# Mutating a minibinder against a Sphingomonas chaperone family protein

An arginine stands out on the target, a ubiquinol-cytochrome C chaperone family protein from an unclassified Sphingomonas. It projects from a helix, with acidic residues on one side and a hydrophobic patch on the other.

Target sequence: MTSLFARLRSGAPLSSAAYDPAVNIARSSHWYRAGEIPDTMDGRFAVLATVLALVTLRIEDGGDEYRTAAVTLTEAFITDMDAQMREQGFDATLGKQVRHLVGSLASRIDRWRRAMAGEGDWNDTVRRSLYRDDPVGDQALAHSAGECRALADRLAALDVDAVIAGRWS

Starting binder: SFVARLRDKLRRGEDPSEILDELYEGADEIDKNDPEAVKAAFELLYELFQAVVVRGGRYSEEEIEDFVEEYFFVKAFLREYFGV

Predicted complex (target, then binder):
């Protein structure tokens, strides 16, 4: 299977050390097996955008001195998606689809910020971020909700400098 | 300075898209031979992106989409203009 992530990673000019680890987490098969997220471009995007939202929020929690890191991580995502659209025959400008995904990412970050603060339902946030309008069984939802929680907890336990440098283990 | 005035506008809650336009239109007011002035311009650019995209919540998806398109155009222009 030719992976969308594999093609983009080999050719994309990345400005953030945190991007590669985020992609690697999103490539983990458990999302698409136990989590039952469709192993399609849309499903892979949903997982990556969710991981990026959690990483971005961890960096934001470190304070405004890490602003550039949060911005460049988001730019790395946009650049990667734009390169992907060009490979699929879209024009040389930022495609309408990529612009929509960026708007969707911003909404995801806001929704996850509320969930991390205890102001939103965790399972509902997971459902909206990973499954949107698609049906999902209780066991798959619980799997993905647990994995998102584990990731958030792991990021919180790391120094923000380590997160930015891509040293997540 | 020019960039400091634009930063003050952002902190007062003025529209980041309008501030981005002003930064683009007024780029020649920035001394391109002064590394700190150039650095301040890019710091403002990143503050604008943070306010609209990273922090979100205040803007519709359409407003964010329009901002991001202009943002990358202005960033590319400034990089060429300042040789960075």
């Amino acid at each position: 299977m030719t992976s969308l992530f594999a093609r983009l990673r080999s050719g994309a000019p990345l400005s953030s050390a945190a991007y590669d680890p985020a992609v690697n987490i999103a490539r983990s098969s458990h999302w698409y097996r136990a989590g039952e997220i469709p192993d399609t471009m849309d499903g892979r995007f949903a997982v990556l955008a969710t991981v990026l939202a959690l990483v971005t929020l961890r960096i934001e929690d470190g304070g405004d001195e890490y602003r550039t890191a949060a911005v460049t991580l988001t730019e790395a995502f946009i650049t990667d998606m734009d390169a992907q659209m060009r490979e699929q025959g879209f024009d040389a400008t930022l495609g309408k689809q990529v612009r929509h995904l960026v708007g969707s990412l911003a909404s995801r970050i806001d929704r996850w910020r509320r969930a991390m603060a205890g102001e939103g339902d965790w399972n509902d946030t997971v459902r909206r971020s990973l499954y949107r309008d698609d049906p999902v069984g209780d066991q798959a939802l619980a799997h993905s909700a647990g994995e998102c929680r584990a990731l958030a907890d792991r990021l919180a336990a790391l120094d923000v400098d380590a997160v930015i440098a891509g040293r997540w283990s | 300075s020019f960039v400091a005035r634009l930063r003050d506008k952002l902190r007062r809650g003025e529209d980041p898209s309008e501030i981005l336009d002003e930064l683009y239109e007024g780029a020649d007011e920035i001394d391109k031979n002064d590394p700190e002035a150039v650095k301040a311009a890019f710091e403002l650019l990143y503050e604008l992106f943070q306010a609209v995209v990273v922090r979100g919540g205040r803007y519709s998806e359409e407003e964010i989409e329009d901002f991001v398109e202009e943002y990358f155009f202005v960033k590319a222009f400034l990089r060429e203009y300042f040789g960075v």

All structures and binding effects here are computed, and would take experiments to confirm.

The starting binder uses helix 3 to meet that arginine, target Arg67, and the patch formed by Val71, Thr74 and Ile78. Helix 4 reaches target Glu75 and the stretch from Arg99 to Ser107. Every mutation is in the binder, and each mutant is compared with the template, meaning the best design so far.

## V53S

With V53S, computed binding goes down. Binder Val53, in helix 3, only grazes target Thr74, Val102, Ala106 and Ile109, and the serine mutant cannot be placed reliably. A hydroxyl probably suits these mostly nonpolar surroundings poorly.

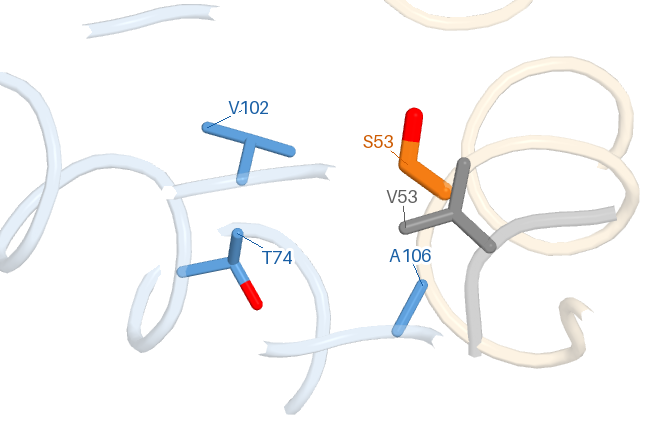
V53S near target Thr74, Val102 and Ala106, with the old side chain gray, the new one orange and target residues blue. The close-ups each come from a single predicted structure, whose polar contacts are dashed; some don't hold up in repeat predictions, and the text doesn't count them.

## E65H+Y71N

E65H+Y71N is expected to reduce affinity sharply. In the template's helix 4, Glu65 rests against target Arg99 and His100, while Tyr71 lies against target Glu75 and hydrogen-bonds to it. The mutant's binding geometry is uncertain, and either mutation could be responsible.

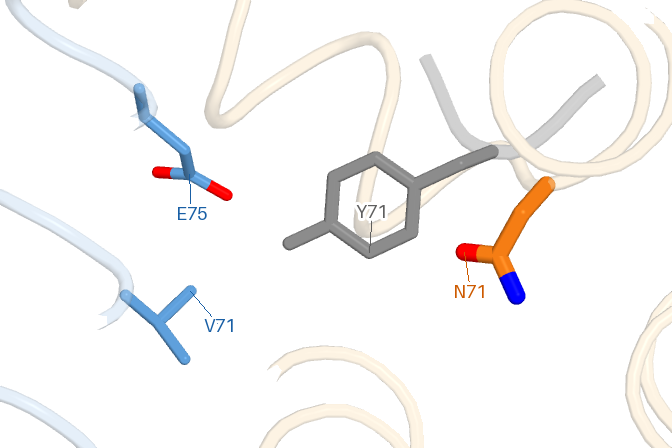
Y71N overlaid on the template's pose, with target Val71 and Glu75.

## Y46H+F49S

Computed binding falls steeply for Y46H+F49S. In helix 3, binder Tyr46 covers target Thr68 and Val71, and binder Phe49 covers target Val71, Thr74 and Ile78. Smaller, more polar replacements may leave that patch exposed, though no dependable model shows this.

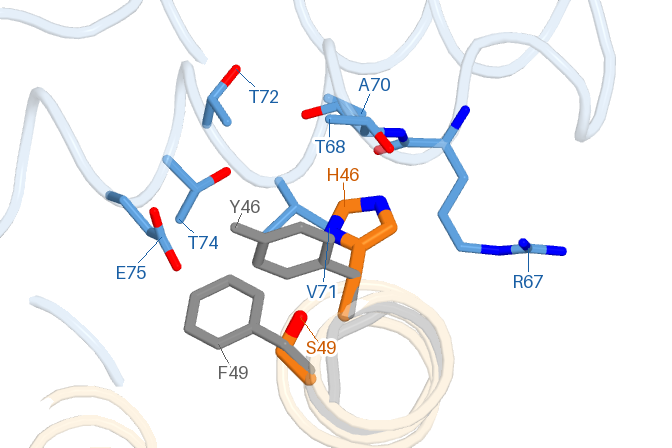
Y46H+F49S on the template's pose, near target Thr68, Val71 and Thr74.

## V53F

V53F leaves predicted affinity about the same, so the template keeps valine. The ring settles against target Leu105, Ala106 and Ile109, and binder Asp66 gains a salt bridge to target Arg99. However, binder Phe49, Val54 and Arg55 lose contacts with target Ile78, Arg113 and Asp64, respectively. The gains and losses may cancel.

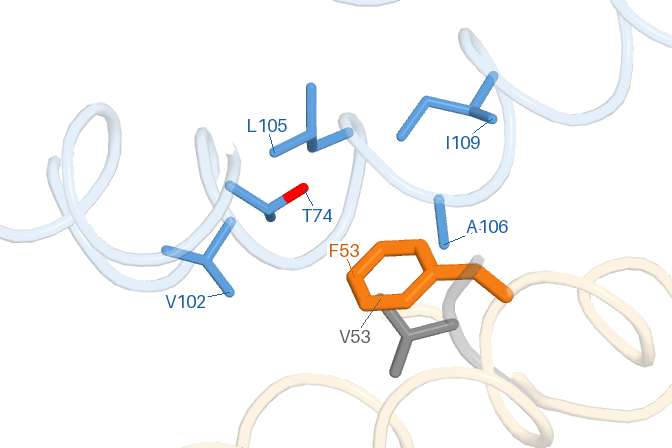
V53F among target Leu105, Ala106 and Ile109.

## F72T+K75T

F72T+K75T brings a large drop in computed binding. On helix 4, binder Phe72 sits against target Glu75 and Ile78, and binder Lys75 forms a salt bridge with the same glutamate. The mutant has no trustworthy docking, but short, uncharged threonines seem unlikely to fill either role.

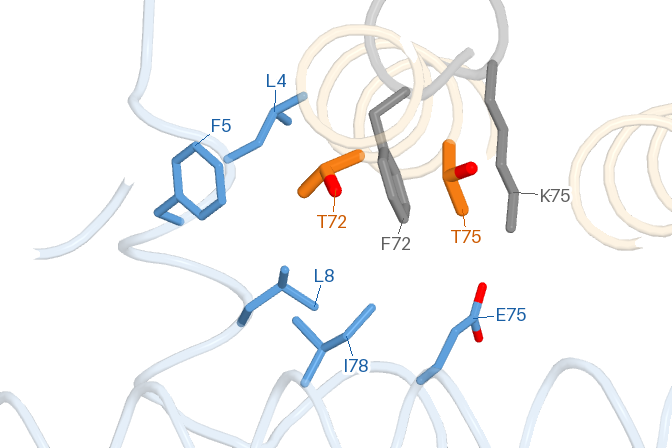
F72T+K75T beside target Leu8, Glu75 and Ile78.

## E47D+R55P

Affinity is expected to be much lower with E47D+R55P. The template's helix 3 pairs Glu47 with target Arg67 and Arg55 with target Asp64, and Arg55 also makes a backbone hydrogen bond to target Arg113. Aspartate shortens the reach, while proline removes a charge and may distort the helix. The mutant's placement is too uncertain to tell which matters.

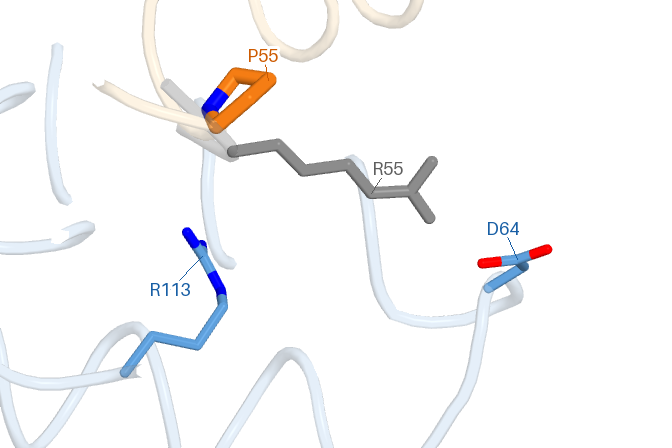
R55P with target Asp64 and Arg113.

## F49R+F72W

F49R+F72W sends computed binding far down. Both binder phenylalanines touch target Ile78 in the template, and no convincing complex emerges without them. Arginine would bring charge onto a nonpolar patch, and tryptophan may be too bulky.

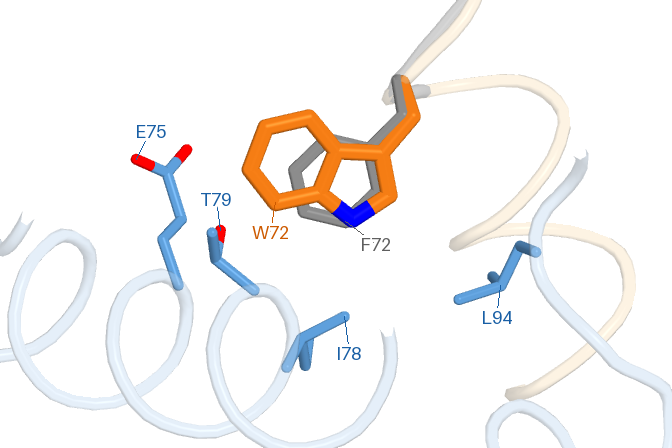
F72W superimposed on the template's pose, near target Glu75, Ile78 and Thr79.

## F49S

F49S alone is expected to reduce affinity greatly. It removes the ring covering target Val71, Thr74 and Ile78, and the binder no longer docks reliably. Every mutant lacking Phe49 fares badly, which suggests that it is a hydrophobic anchor.

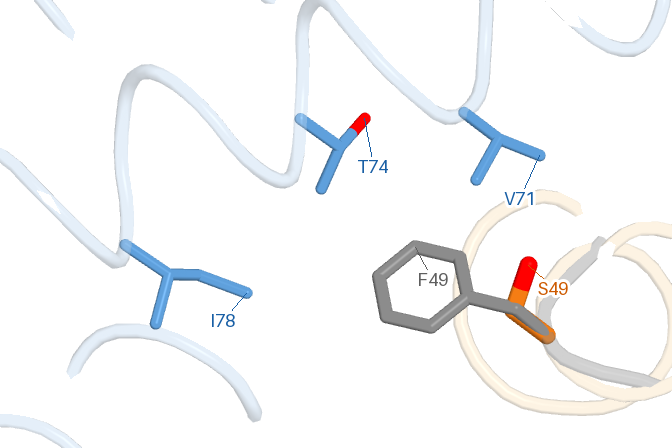
F49S laid onto the template's pose, with target Val71, Thr74 and Ile78.

## E47L+E70L

Computed binding holds roughly steady with E47L+E70L, and the template stays. Binder Leu47 still leans on target Arg67 without the salt bridge, so that charge pair appears dispensable. Binder position 70, in helix 4, has no lasting target contact before or after, while Val53 gains packing with target Val102.

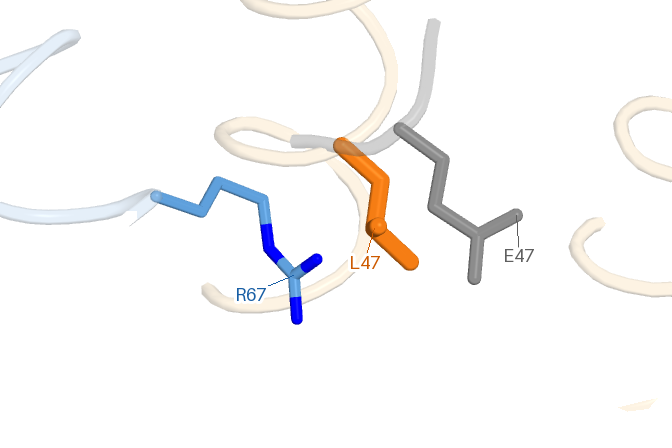
E47L next to target Arg67.

## Y46E

Y46E is expected to enhance affinity greatly, and this mutant becomes the template. Tyrosine lies against target Thr68 and Val71, whereas glutamate keeps the Thr68 packing, hydrogen-bonds to that threonine and forms a salt bridge with target Arg67. Binder Glu47 and Gln50 give up their polar bonds to the arginine. Position 46 may simply be better placed to meet its charge.

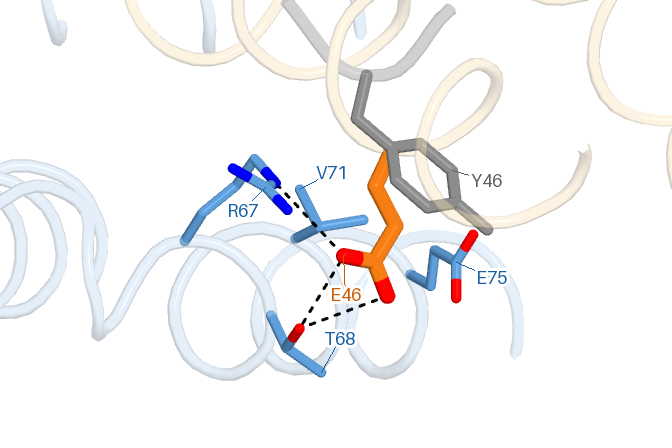
Y46E with target Arg67, Thr68 and Val71.

## Q50R

Q50R makes little difference to computed binding and is not kept. In helix 3, glutamine's hydrogen bond to target Asp64 gives way to salt bridges with target Glu60 and Asp64. Binder Arg55 loses its own bridge to Asp64, so the arginines may be trading a partner. Added contacts from binder Val54 and Glu65 do not tip the balance.

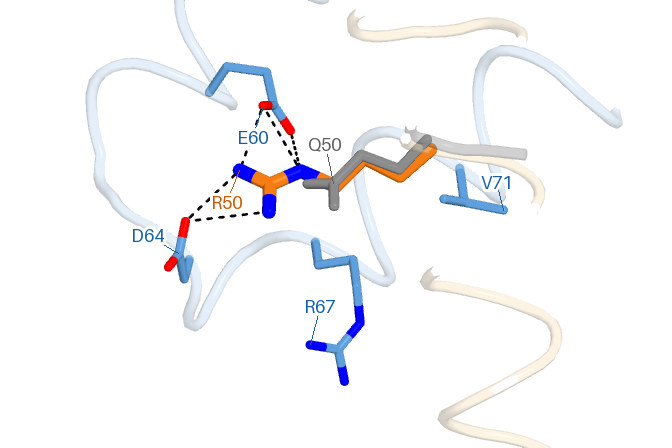
Q50R near target Glu60, Asp64 and Arg67.

## F77E

Computed binding goes up with F77E, which joins Y46E in the template. Neither residue at this helix 4 position touches the target steadily, so direct contacts do not explain the gain.

The effect may come from a shift in seating. Binder Glu46 now touches target Val71, Phe49 reaches target Glu75, and Val53 forms a backbone-to-backbone hydrogen bond with target Ala106. Meanwhile, hydrogen bonds to target Asp64 and Arg113 disappear.

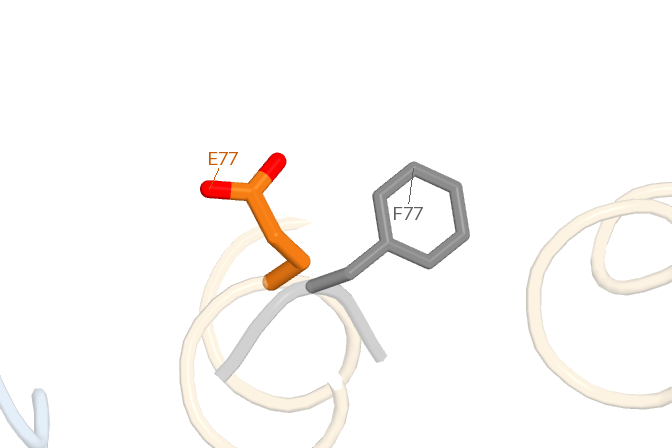
F77E, with no target residue close enough to draw.

## I64Q

I64Q lowers predicted affinity. Both side chains sit on target Gly103 from helix 4. Binder Glu61 loses contact with target Ser104, while Arg55 gains packing with target Glu60. Glycine leaves the target's helix backbone exposed, and nonpolar isoleucine plausibly covers it better.

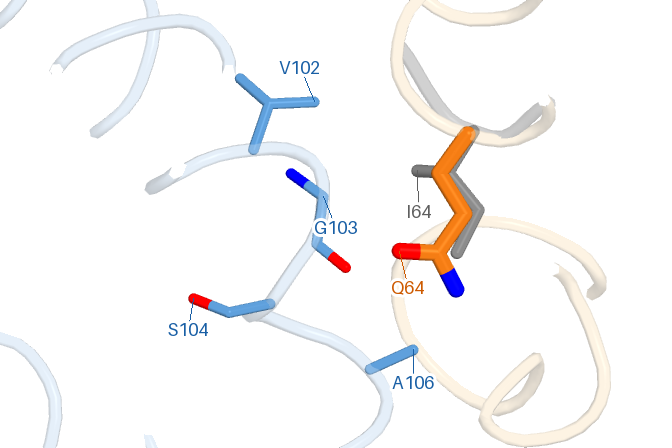
I64Q facing target Val102, Gly103 and Ser104.

## R55W+I64S

For R55W+I64S, computed binding goes down heavily. Binder Trp55 offers a hydrogen bond to target Glu60 in place of arginine's salt bridges to Glu60 and Asp64, although it also removes a like charge near target Arg113. Binder Ser64 still touches target Gly103, and Tyr71 loses its packing with target Glu75. Lost charge pairing and thinner nonpolar cover could both contribute.

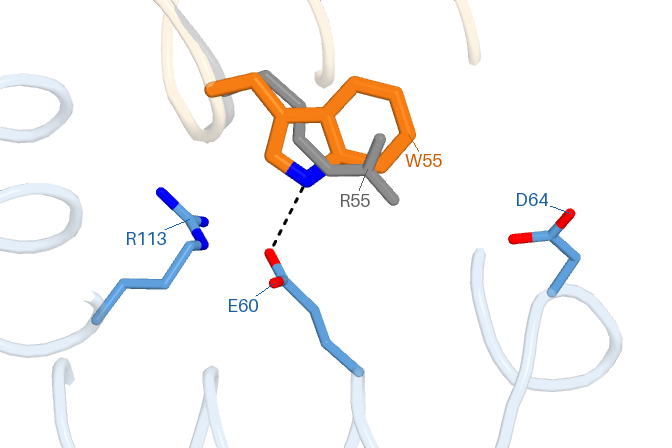
R55W beside target Glu60, Asp64 and Arg113.

## V68L

A large loss of affinity is expected from V68L. Binder Val68, in helix 4, nestles among target Phe5, Ile78 and Val102, but leucine misses Phe5. The binder also loses Val53's hydrogen bond to target Ala106 and some aromatic packing with target Glu75 and Thr79, while regaining a backbone bond to target Arg113. The longer side chain probably nudges the interface out of position.

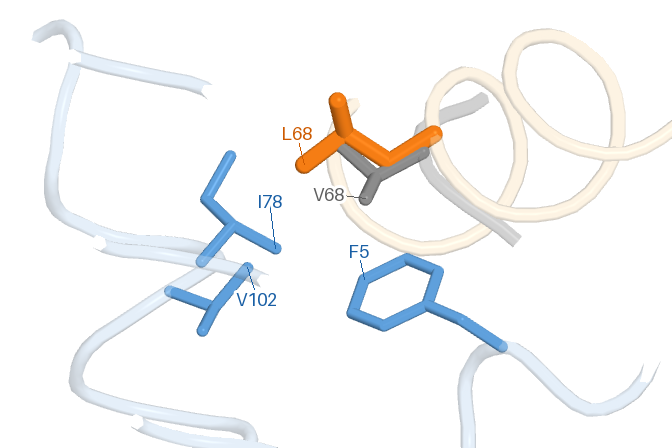
V68L among target Phe5, Ile78 and Val102.

## V54I+G57A

V54I+G57A raises computed binding, and both mutations are kept. In helix 3, binder Val54 only skims the target, whereas isoleucine fits against target Thr56, Ala70 and Val71. In the following loop, binder Ala57 meets target Asp110, where glycine has no steady contact. Each added methyl group may fill a gap, but their contributions cannot be separated.

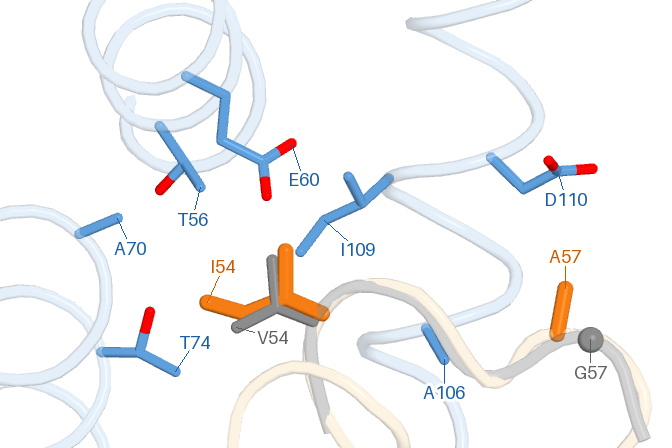
V54I+G57A with target Thr56, Ala70 and Asp110.

## Y46E+V54I+G57A+F77E

This combination is the best of the series, with a confidently modelled interface and computed binding far above that of the starting binder.

Final sequence: SFVARLRDKLRRGEDPSEILDELYEGADEIDKNDPEAVKAAFELLEELFQAVVIRGARYSEEEIEDFVEEYFFVKAELREYFGV

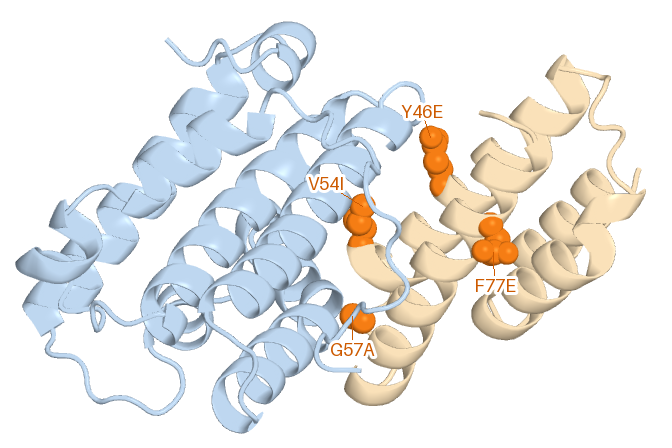
The final complex, with the target pale blue, the binder pale orange and side chains that differ from the start as orange spheres.

## What this target wants

The predictions favor a hydrophobic center, with binder Phe49 over target Val71, Thr74 and Ile78, a compact Val68 beside target Phe5 and Val102, and Ile64 over target Gly103. Binder position 53 does best with a nonpolar side chain, and Ile54 and Ala57 help as a pair.

Around that center, they favor glutamate at binder position 46, near target Arg67 and Thr68, and at position 77, away from direct contact. They also support keeping binder Arg55 opposite target Glu60 and Asp64, binder Glu65 by target Arg99, and binder Tyr71, Phe72 and Lys75 around target Glu75, though that evidence comes only from double mutants.

The predictions argue against polar replacements at binder positions 49, 53 and 64, and against even the modest extra length of leucine at 68.